# Side-chain replacements in a nanobody designed against a methyltransferase domain

The target was the methylated-DNA-[protein]-cysteine S-methyltransferase DNA binding domain-containing protein from Actinomycetota.

Target sequence: MTPRAELVLERVRAIPPGFVRAYSDLDPGAPRFAGAVLSASDDPELPWHRVVRADGSVPKGARQRALLEAEEVPFRGDRVDMRAARIPSGADVASG

Starting nanobody, numbered sequentially: EVQLVESGGGLVQAGGSLRLSCVASGINIEDYAVAWYRQPPGNERDWVATIFQERIKYADSVKGRFTVSRDNAKNTLYLQMNSLEPEDTATYYCWDFVNLIWGQGTLVTVSS

Predicted structure:
Amino acid sequence: MTPRAELVLERVRAIPPGFVRAYSDLDPGAPRFAGAVLSASDDPELPWHRVVRADGSVPKGARQRALLEAEEVPFRGDRVDMRAARIPSGADVASG
Amino acid sequence: EVQLVESGGGLVQAGGSLRLSCVASGINIEDYAVAWYRQPPGNERDWVATIFQERIKYADSVKGRFTVSRDNAKNTLYLQMNSLEPEDTATYYCWDFVNLIWGQGTLVTVSS
């Protein structure tokens, strides 16, 4: 596993219960790479469900939604309420 | 540069209380997601609690005993620990999810 892929997984493992990150938060230059790293991981403890799309949509559907709701992640309709649930990246807080 | 400095650790008897502080510089703590973690001797770091905006989440093992608060004017995060048990013995760290920065930690030892 490359150092870049290890960083993605480390960032995913760091997401606390009740919160989410977007794929771009895991690898800002390459959100598709971050998605591939998650898909390839065989770690049964990886909190993959805490990673969602930037618009709050959940790529794994009802299974992912159920896991997030058990952690009290707020939704607006079919989408995660990203204002309340997404941990911001350094780019988001630095660019005022 | 971003720095996090924990303090308030010490030796306490089981059932006792301590309040830990994490003073931040280089960031405004109210704008960031910040957490408490702990590392028991010889073990991995465990998540304790996270605060972001108006939402606070706790690990099941500390709910009802630990309280997170912050003082934005002092740029400081607090962890109030009550009803301490020997298994709460650990070095406690605060963590910044954005800059990936740990403090140096503060040791809490709970004796029976």
């Amino acid at each position: 596993m490359t150092p870049r892929a290890e960083l993605v997984l480390e960032r995913v493992r760091a997401i606390p219960p009740g919160f989410v990150r977007a794929y771009s938060d895991l690898d800002p230059g390459a959100p598709r790479f971050a998605g591939a790293v998650l898909s390839a991981s065989d770690d049964p403890e990886l909190p993959w469900h805490r990673v969602v799309r930037a618009d709050g949509s959940v790529p794994k559907g009802a299974r992912q939604r159920a896991l997030l709701e058990a952690e009290e992640v707020p939704f607006r309709g079919d989408r995660v309420d990203m204002r309340a649930a997404r941990i911001p990246s350094g780019a988001d807080v630095a660019s005022g | 540069e971003v720095q996090l400095v924990e303090s308030g650790g010490g030796l306490v008897q089981a059932g006792g209380s301590l309040r830990l502080s994490c003073v931040a510089s280089g960031i405004n703590i109210e704008d960031y997601a910040v957490a408490w973690y702990r590392q028991p001797p010889g073990n991995e770091r465990d998540w304790v609690a996270t605060i972001f905006q108006e939402r606070i989440k706790y690990a099941d093992s500390v709910k009802g005993r630990f309280t997170v608060s912050r003082d934005n004017a002092k740029n400081t995060l607090y962890l109030q620990m009550n009803s301490l048990e020997p298994e709460d013995t650990a070095t406690y760290y605060c963590w910044d999810f954005v800059n990936l920065i740990w403090g140096q930690g503060t040791l809490v030892t709970v004796s029976s």

All structures and binding changes described here were computed, not observed experimentally.

## Step 1: arginine 55 to lysine, lysine 57 to tyrosine

The starting nanobody was the first reference, meaning the best design so far. Its CDR2 residue Arg55 hydrogen-bonded to the target backbone at Gly18, Glu72 and Ala84 and lay against Phe19 and Pro74. Nearby, the binder's Lys57 touched target Gly18 and Phe19, hydrogen-bonded to the Glu71 backbone and formed a salt bridge with Glu72.

For this variant, predicted affinity declined sharply. No reliable complex emerged. Lysine cannot reproduce arginine's spread of hydrogen bonds and tyrosine cannot form a salt bridge, so either loss may have contributed.

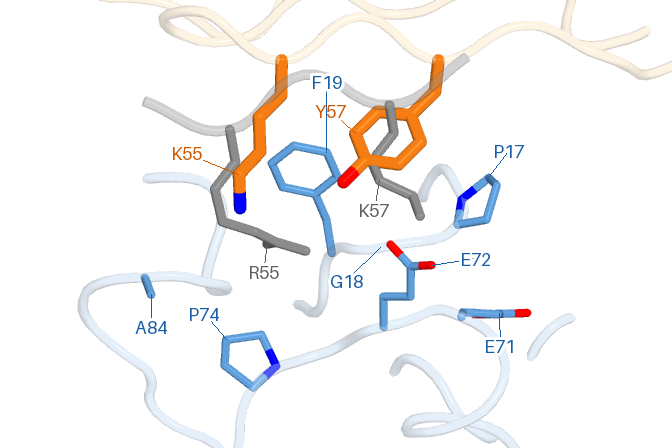
Lysine 57 to tyrosine and arginine 55 to lysine near target Gly18, Phe19 and Glu72, with old side chains gray, new ones orange and target residues blue. The close-ups each come from a single predicted structure, whose polar contacts are dashed; a bond that most other predictions lack is treated as absent in the text.

## Step 2: phenylalanine 97 to arginine

In CDR3, Phe97 rested against target Ala14, Pro16 and Ile87. The arginine variant was predicted to bind far worse. Its placement was uncertain, plausibly because this nonpolar patch offered nothing to compensate a buried charge.

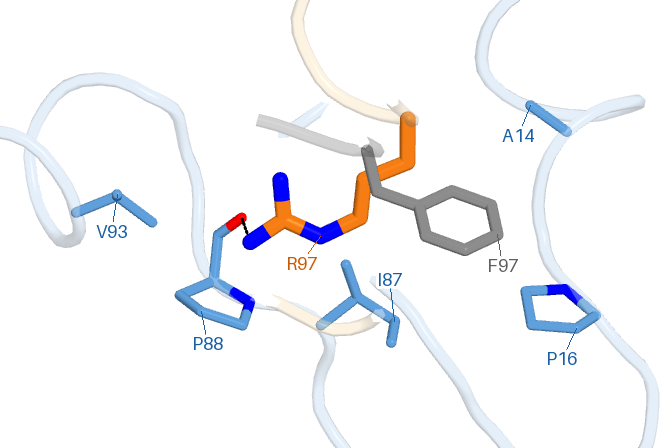
Phenylalanine 97 to arginine, with target Ala14, Pro16 and Ile87.

## Step 3: aspartate 31 to glutamate, glutamine 53 to tryptophan, arginine 55 and lysine 57 to tyrosine

Asp31 in CDR1 grazed target Pro88 and Val93, and Gln53 in CDR2 grazed target Arg83 and Ala84. Arg55 and Lys57 held the polar contacts around target Glu72.

The computed verdict was that binding fell steeply. No dependable binding mode was found, and the loss of both basic side chains was a plausible cause.

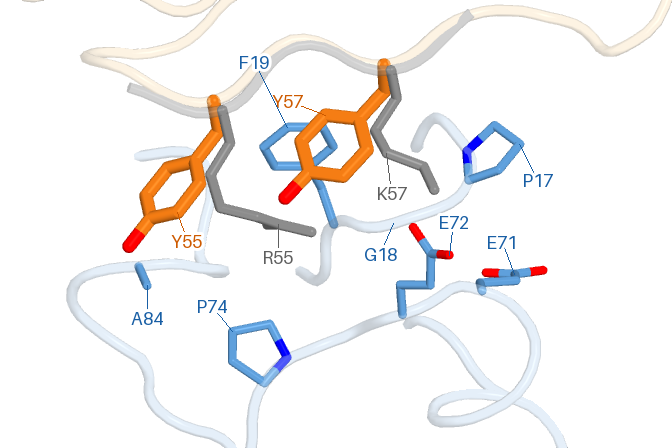
Tyrosine replacements at 55 and 57, laid onto the reference pose near target Phe19 and Glu72.

## Step 4: tyrosine 32 to histidine

Tyr32 in CDR1 leaned on target Val93. The histidine variant was predicted to bind better and became the reference. Its smaller ring touched the same valine, so the contacts did not explain the gain.

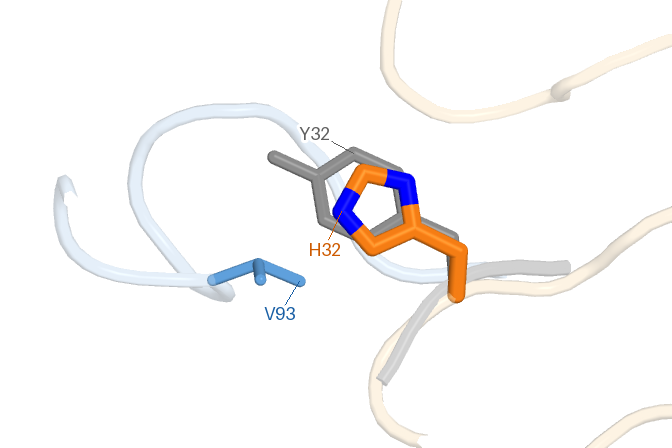
Tyrosine 32 to histidine, with target Val93.

## Step 5: asparagine 28 to tyrosine, aspartate 31 to threonine, phenylalanine 52 to arginine, arginine 55 to glycine

In CDR1, Asn28 had no persistent contact and Asp31 was peripheral. In CDR2, Phe52 lay against target Phe19 and Pro88, while Arg55 bonded to the target backbone.

In silico, affinity dropped far below that of the reference. The complex was poorly defined. Removing the side chain at 55 and charging a nonpolar contact at 52 could each have been costly.

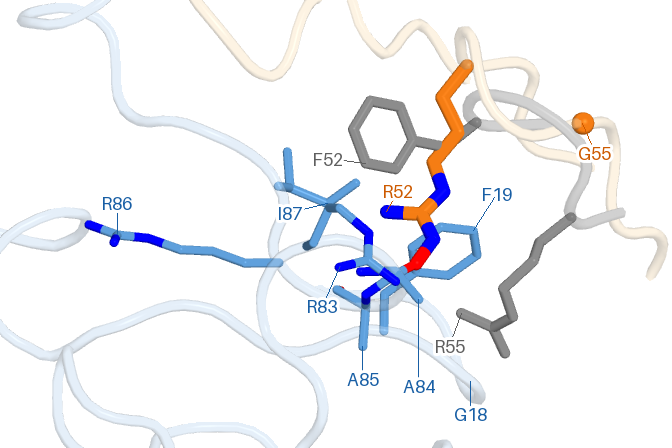
Phenylalanine 52 to arginine and arginine 55 to glycine, with target Phe19, Ala84 and Ile87.

## Step 6: threonine 50 to methionine, valine 98 to tyrosine

Thr50 in CDR2 touched target Pro16 and Phe19, and Val98 in CDR3 touched target Pro88 and Val93. Introducing these replacements lowered the predicted affinity.

Both new residues kept those partners, with Met50 adding target Ile87 and Tyr98 adding target Ser89. Binder Tyr37 gained a hydrogen bond to the target's Ala14 backbone, but binder Ala33 lost Ile87. The longer methionine may have crowded it away.

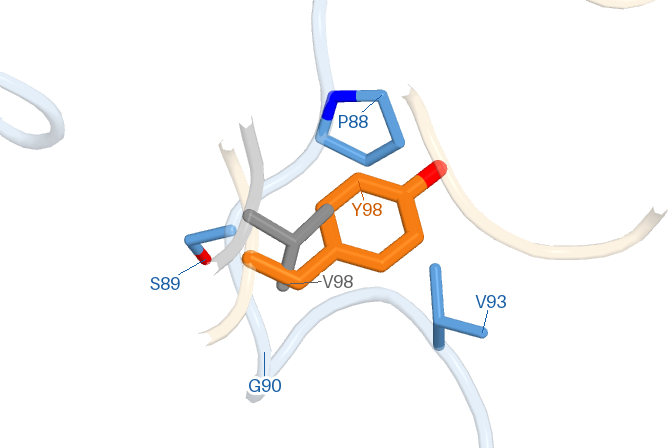
Valine 98 to tyrosine, with target Pro88, Ser89 and Val93.

## Step 7: lysine 57 to tryptophan

Lys57 lay along target Gly18 and Phe19 and made polar contacts with Glu71 and Glu72. For the tryptophan variant, modelled affinity declined greatly. It could not be placed reliably, which suggested that a bulky, rigid ring fitted poorly where a flexible chain had run.

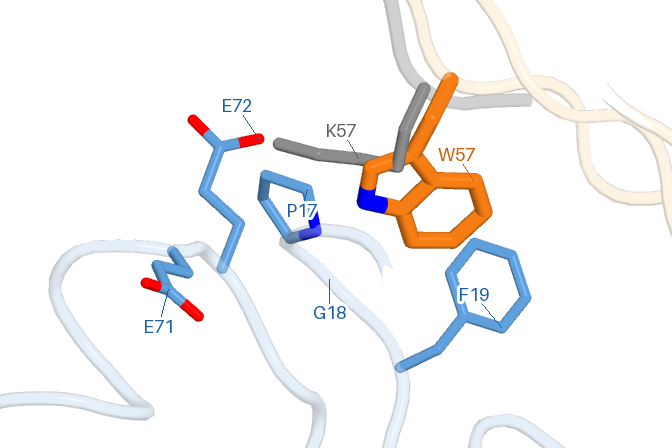
Lysine 57 to tryptophan, with target Gly18, Phe19, Glu71 and Glu72.

## Step 8: asparagine 28 to histidine, histidine 32 to glutamate, valine 98 to glycine

Asn28 had no regular partner. His32 and Val98 both touched target Val93, and Val98 also met Pro88. This variant was expected to bind worse.

His28 and Glu32 made no lasting contacts, and Gly98 only brushed target Pro88 and Gly90. Uncovering Val93 probably cost hydrophobic contact.

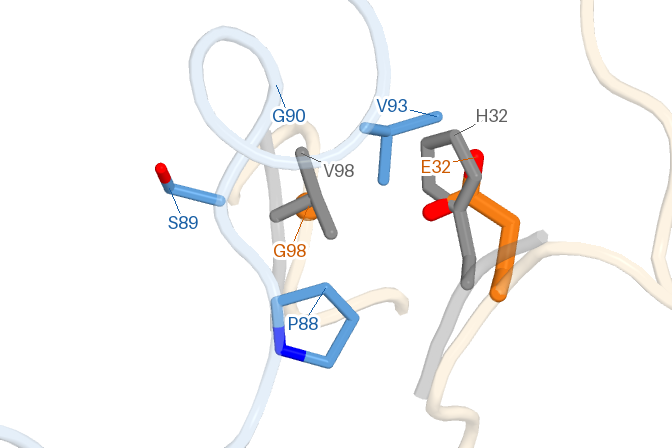
Valine 98 to glycine and histidine 32 to glutamate, with target Pro88, Gly90 and Val93.

## Step 9: phenylalanine 97 to tyrosine, leucine 100 to methionine

In CDR3, Phe97 touched target Pro16 and Ile87, whereas Leu100 had no consistent partner. The prediction was that binding rose, and both replacements were carried forward.

Tyr97 preserved the ring's contacts, and Met100 reached Arg11 on a target helix. The flexible methionine may have extended the interface, although its effect was not isolated.

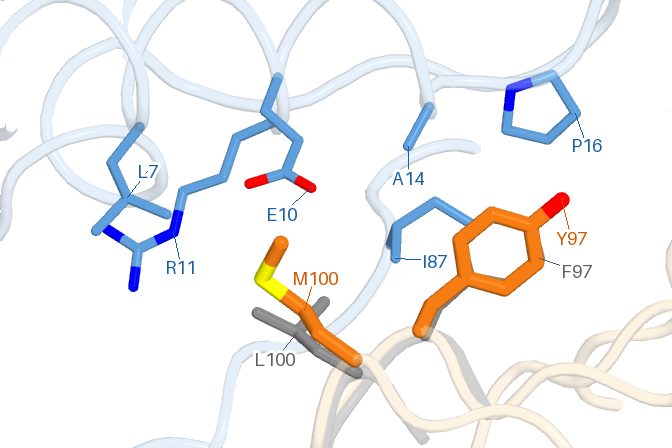
Phenylalanine 97 to tyrosine and leucine 100 to methionine, with target Arg11, Pro16 and Ile87.

## Step 10: alanine 33 to methionine, glutamine 53 to tryptophan, arginine 55 to threonine, methionine 100 to aspartate

Ala33 in CDR1 touched target Ile87, and Gln53 skimmed target Arg83 and Ala84. Arg55 made its backbone hydrogen bonds, and Met100 lay against target Arg11.

The variant was predicted to bind much worse and was dropped. No convincing complex was obtained. Threonine was presumably too short to replace Arg55, though the other replacements may also have mattered.

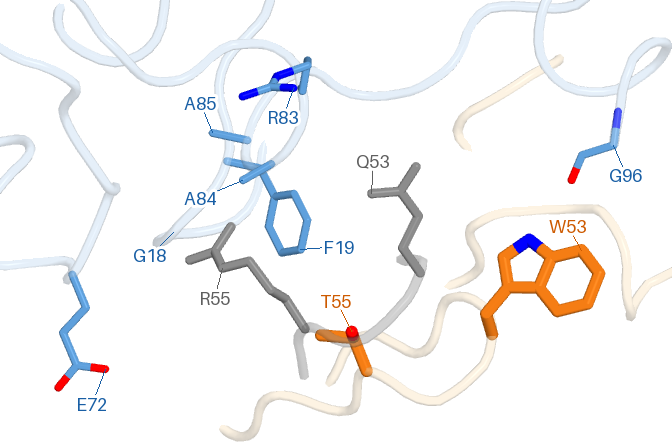
Arginine 55 to threonine and glutamine 53 to tryptophan, with target Phe19, Glu72 and Ala84.

## Step 11: aspartate 31 to glutamate, lysine 57 to asparagine, tyrosine 97 to glycine

Asp31 sat at the rim, Lys57 paired with target Glu72, and Tyr97 covered target Pro16 and Ile87. Computed affinity declined relative to the reference.

Glu31 remained marginal, and Asn57 made only glancing contacts, without the salt bridge. The Gly97 backbone hydrogen-bonded to target Arg21. Elsewhere, binder Tyr37 bonded to the target's Ala14 backbone and binder Trp95 met Ala14 and Pro16. These additions apparently did not offset the lost side-chain contacts.

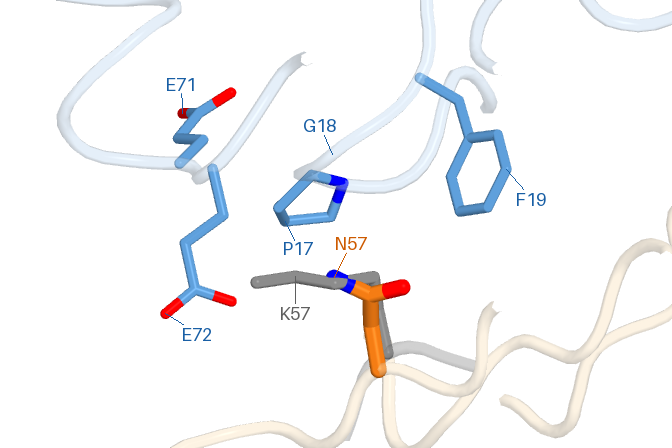
Lysine 57 to asparagine, with target Gly18, Phe19 and Glu72.

## Step 12: histidine 32 to tyrosine, alanine 33 to isoleucine, phenylalanine 52 to valine, glutamine 53 to tyrosine

His32 touched target Val93, Ala33 touched target Ile87, Phe52 met target Phe19 and Pro88, and Gln53 was peripheral. Introducing these replacements greatly lowered the expected affinity.

The binding mode was unresolved. A branched residue at 33 may have crowded Ile87, and valine at 52 may have been too short to reach Phe19.

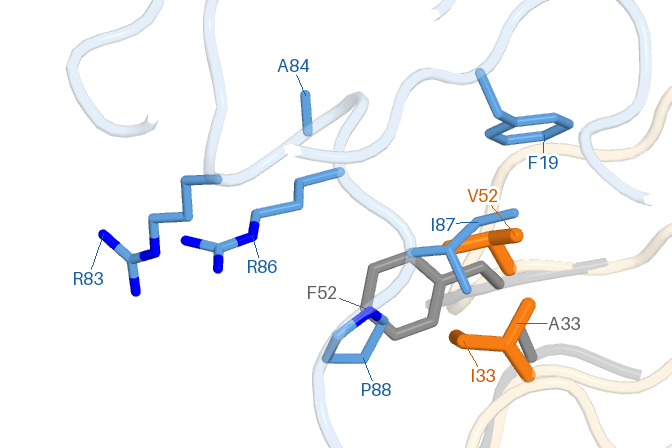
Phenylalanine 52 to valine and alanine 33 to isoleucine, with target Phe19, Ile87 and Pro88.

## Step 13: alanine 33 to threonine, phenylalanine 52 to methionine

Ala33 abutted target Ile87, and Phe52 lay against target Phe19 and Pro88. For this variant, predicted affinity held about steady, and the reference was retained.

Thr33 kept Ile87. Met52 kept Phe19 but exchanged Pro88 for target Ala84, Ala85 and Arg86, suggesting that a long nonpolar chain could stand in for the ring.

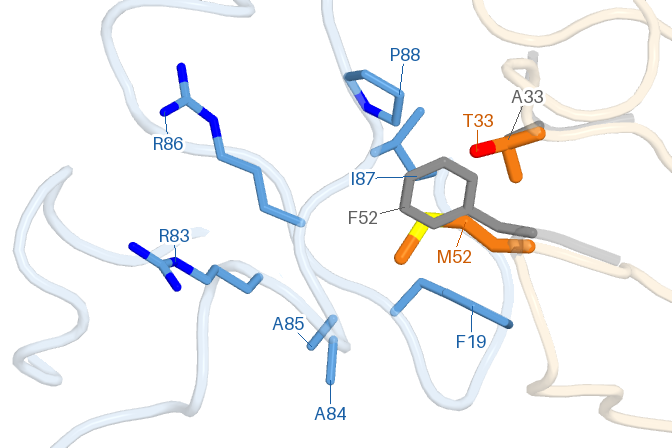
Phenylalanine 52 to methionine and alanine 33 to threonine, with target Phe19, Ala84 and Ile87.

## Step 14: phenylalanine 52 to tyrosine, lysine 57 to asparagine, tyrosine 97 to valine, valine 98 to phenylalanine

On the target, Phe52 touched Phe19 and Pro88, and Lys57 paired with Glu72. Tyr97 covered target Pro16 and Ile87, and Val98 met target Pro88 and Val93. The variant was predicted to bind better and became the reference.

Tyr52 added target Ile87, Val97 added Ala14, and Phe98 added Ile87 and Gly90. Asn57 retained only Phe19, but the binder's framework Lys63 took over the salt bridge to Glu72. Binder Met100 also reached Ala14. Fuller burial around Ile87 was a likely source of the gain, and lysine at 57 proved dispensable in this combination.

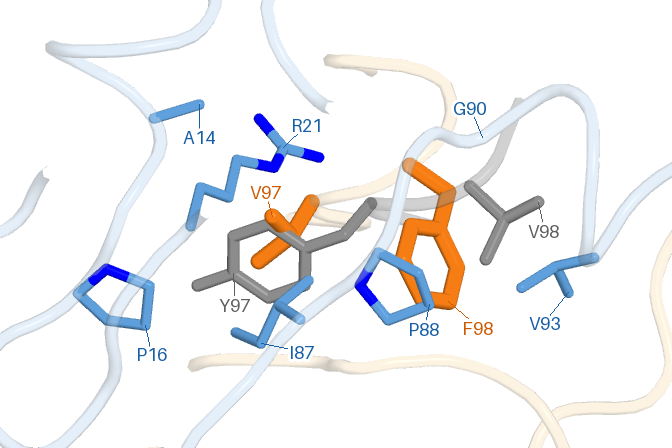
Valine 98 to phenylalanine and tyrosine 97 to valine, with target Ala14, Ile87, Pro88 and Val93.

## Step 15: isoleucine 29 to valine, valine 34 to leucine, glutamine 53 to arginine

Ile29 and Val34 in CDR1 had no regular target contacts, and Gln53 grazed target Arg83. The computed result was essentially flat, so the reference stood.

Val29 and Leu34 found no partners. Arg53 hydrogen-bonded to the Arg83 backbone, while binder Phe98 lost target Gly90. A hydrogen bond at the rim, competing with water, may have been worth little.

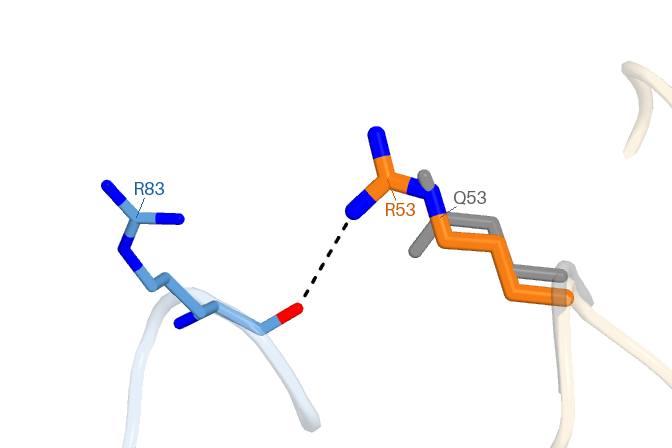
Glutamine 53 to arginine, with target Arg83.

## Step 16: asparagine 28 to threonine, valine 34 to leucine, asparagine 57 to methionine

Asn28 and Val34 lacked steady partners, and Asn57 touched only target Phe19. This variant improved predicted binding, and all three replacements were kept.

Met57 extended along target Gly18, Phe19 and Glu72, whereas Thr28 and Leu34 remained without partners. Methionine's slender chain was the likeliest contributor, though it was not tested alone. The gain came despite binder Val97 losing target Pro16 and framework Asp60 approaching the like-charged target Glu72.

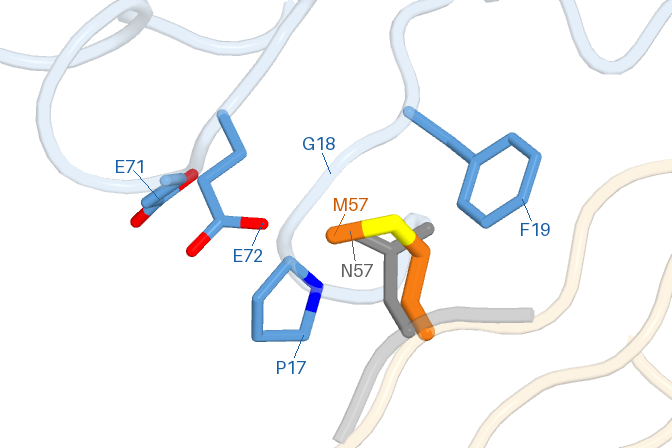
Asparagine 57 to methionine, with target Gly18, Phe19 and Glu72.

## Step 17: aspartate 31 to glutamate

Asp31 only skimmed target Val93. In silico, the variant's affinity was on par with that of the reference, which was retained. Glu31 made the same faint contact, as might be expected from lengthening an acid at the edge of the interface.

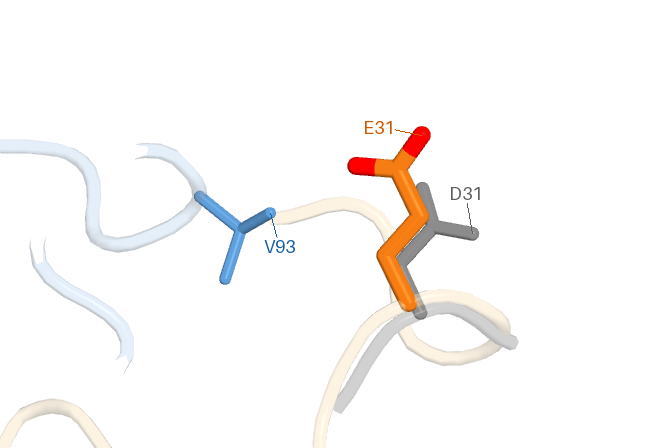
Aspartate 31 to glutamate, with target Val93.

## Step 18: threonine 50 to valine, valine 97 to isoleucine

Thr50 touched target Pro16 and Phe19, and Val97 touched target Ala14 and Ile87. Introducing these replacements lowered the modelled affinity.

Val50 kept the same partners, while Ile97 traded Ala14 for Pro16. Binder Trp95 also lost Ala14, and binder Asp60 moved away from target Glu72. Reduced coverage of Ala14 or loss of the threonine hydroxyl may have outweighed the eased repulsion.

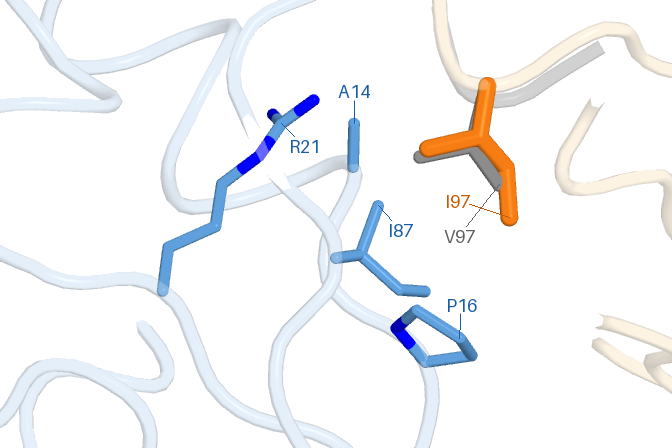
Valine 97 to isoleucine, with target Ala14, Pro16 and Ile87.

## The final design and the target's preferences

The best design came from step 16 and was predicted to bind far better than the start, with a confidently modelled interface. It carried the new residues Thr28, His32, Leu34, Tyr52, Met57, Val97, Phe98 and Met100.

Final sequence: EVQLVESGGGLVQAGGSLRLSCVASGITIEDHALAWYRQPPGNERDWVATIYQERIMYADSVKGRFTVSRDNAKNTLYLQMNSLEPEDTATYYCWDVFNMIWGQGTLVTVSS

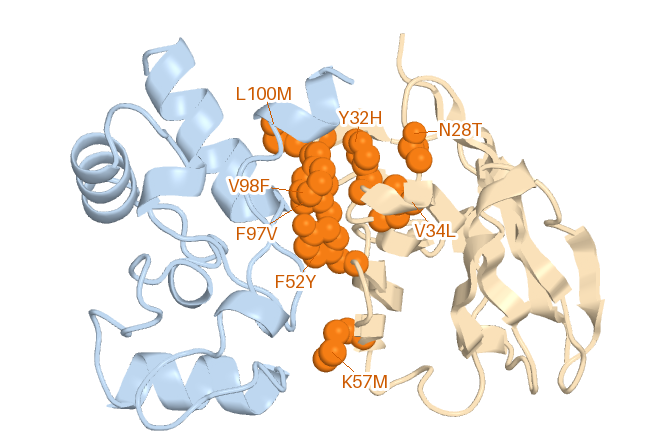
The final complex, with the target pale blue, the binder pale orange and side chains that differ from the start as orange spheres.

The predictions favored keeping binder Arg55, which bonded to the target backbone at Gly18, Glu72 and Ala84. Every variant lacking it fared far worse, although each carried other replacements too. Beside it, they favored a slender chain such as methionine at 57, with framework Lys63 balancing target Glu72.

The other favored contacts were largely nonpolar. Aromatic rings at binder positions 52 and 98 covered target Phe19, Ile87, Pro88 and Val93, supported by small residues at 33 and 50 and by framework Trp47 against target Pro17. Binder Trp95, Val97 and Met100 gathered around target Ala14. Histidine was preferred to tyrosine at 32 for reasons that remained unclear, while the rim replacements in steps 15 and 17 offered little.

The predictions argued most directly against arginine at 97 and tryptophan at 57. Combined replacements also cautioned against glycine at 97 or 98, arginine or valine at 52, bulk at 33 and any departure from threonine at 50.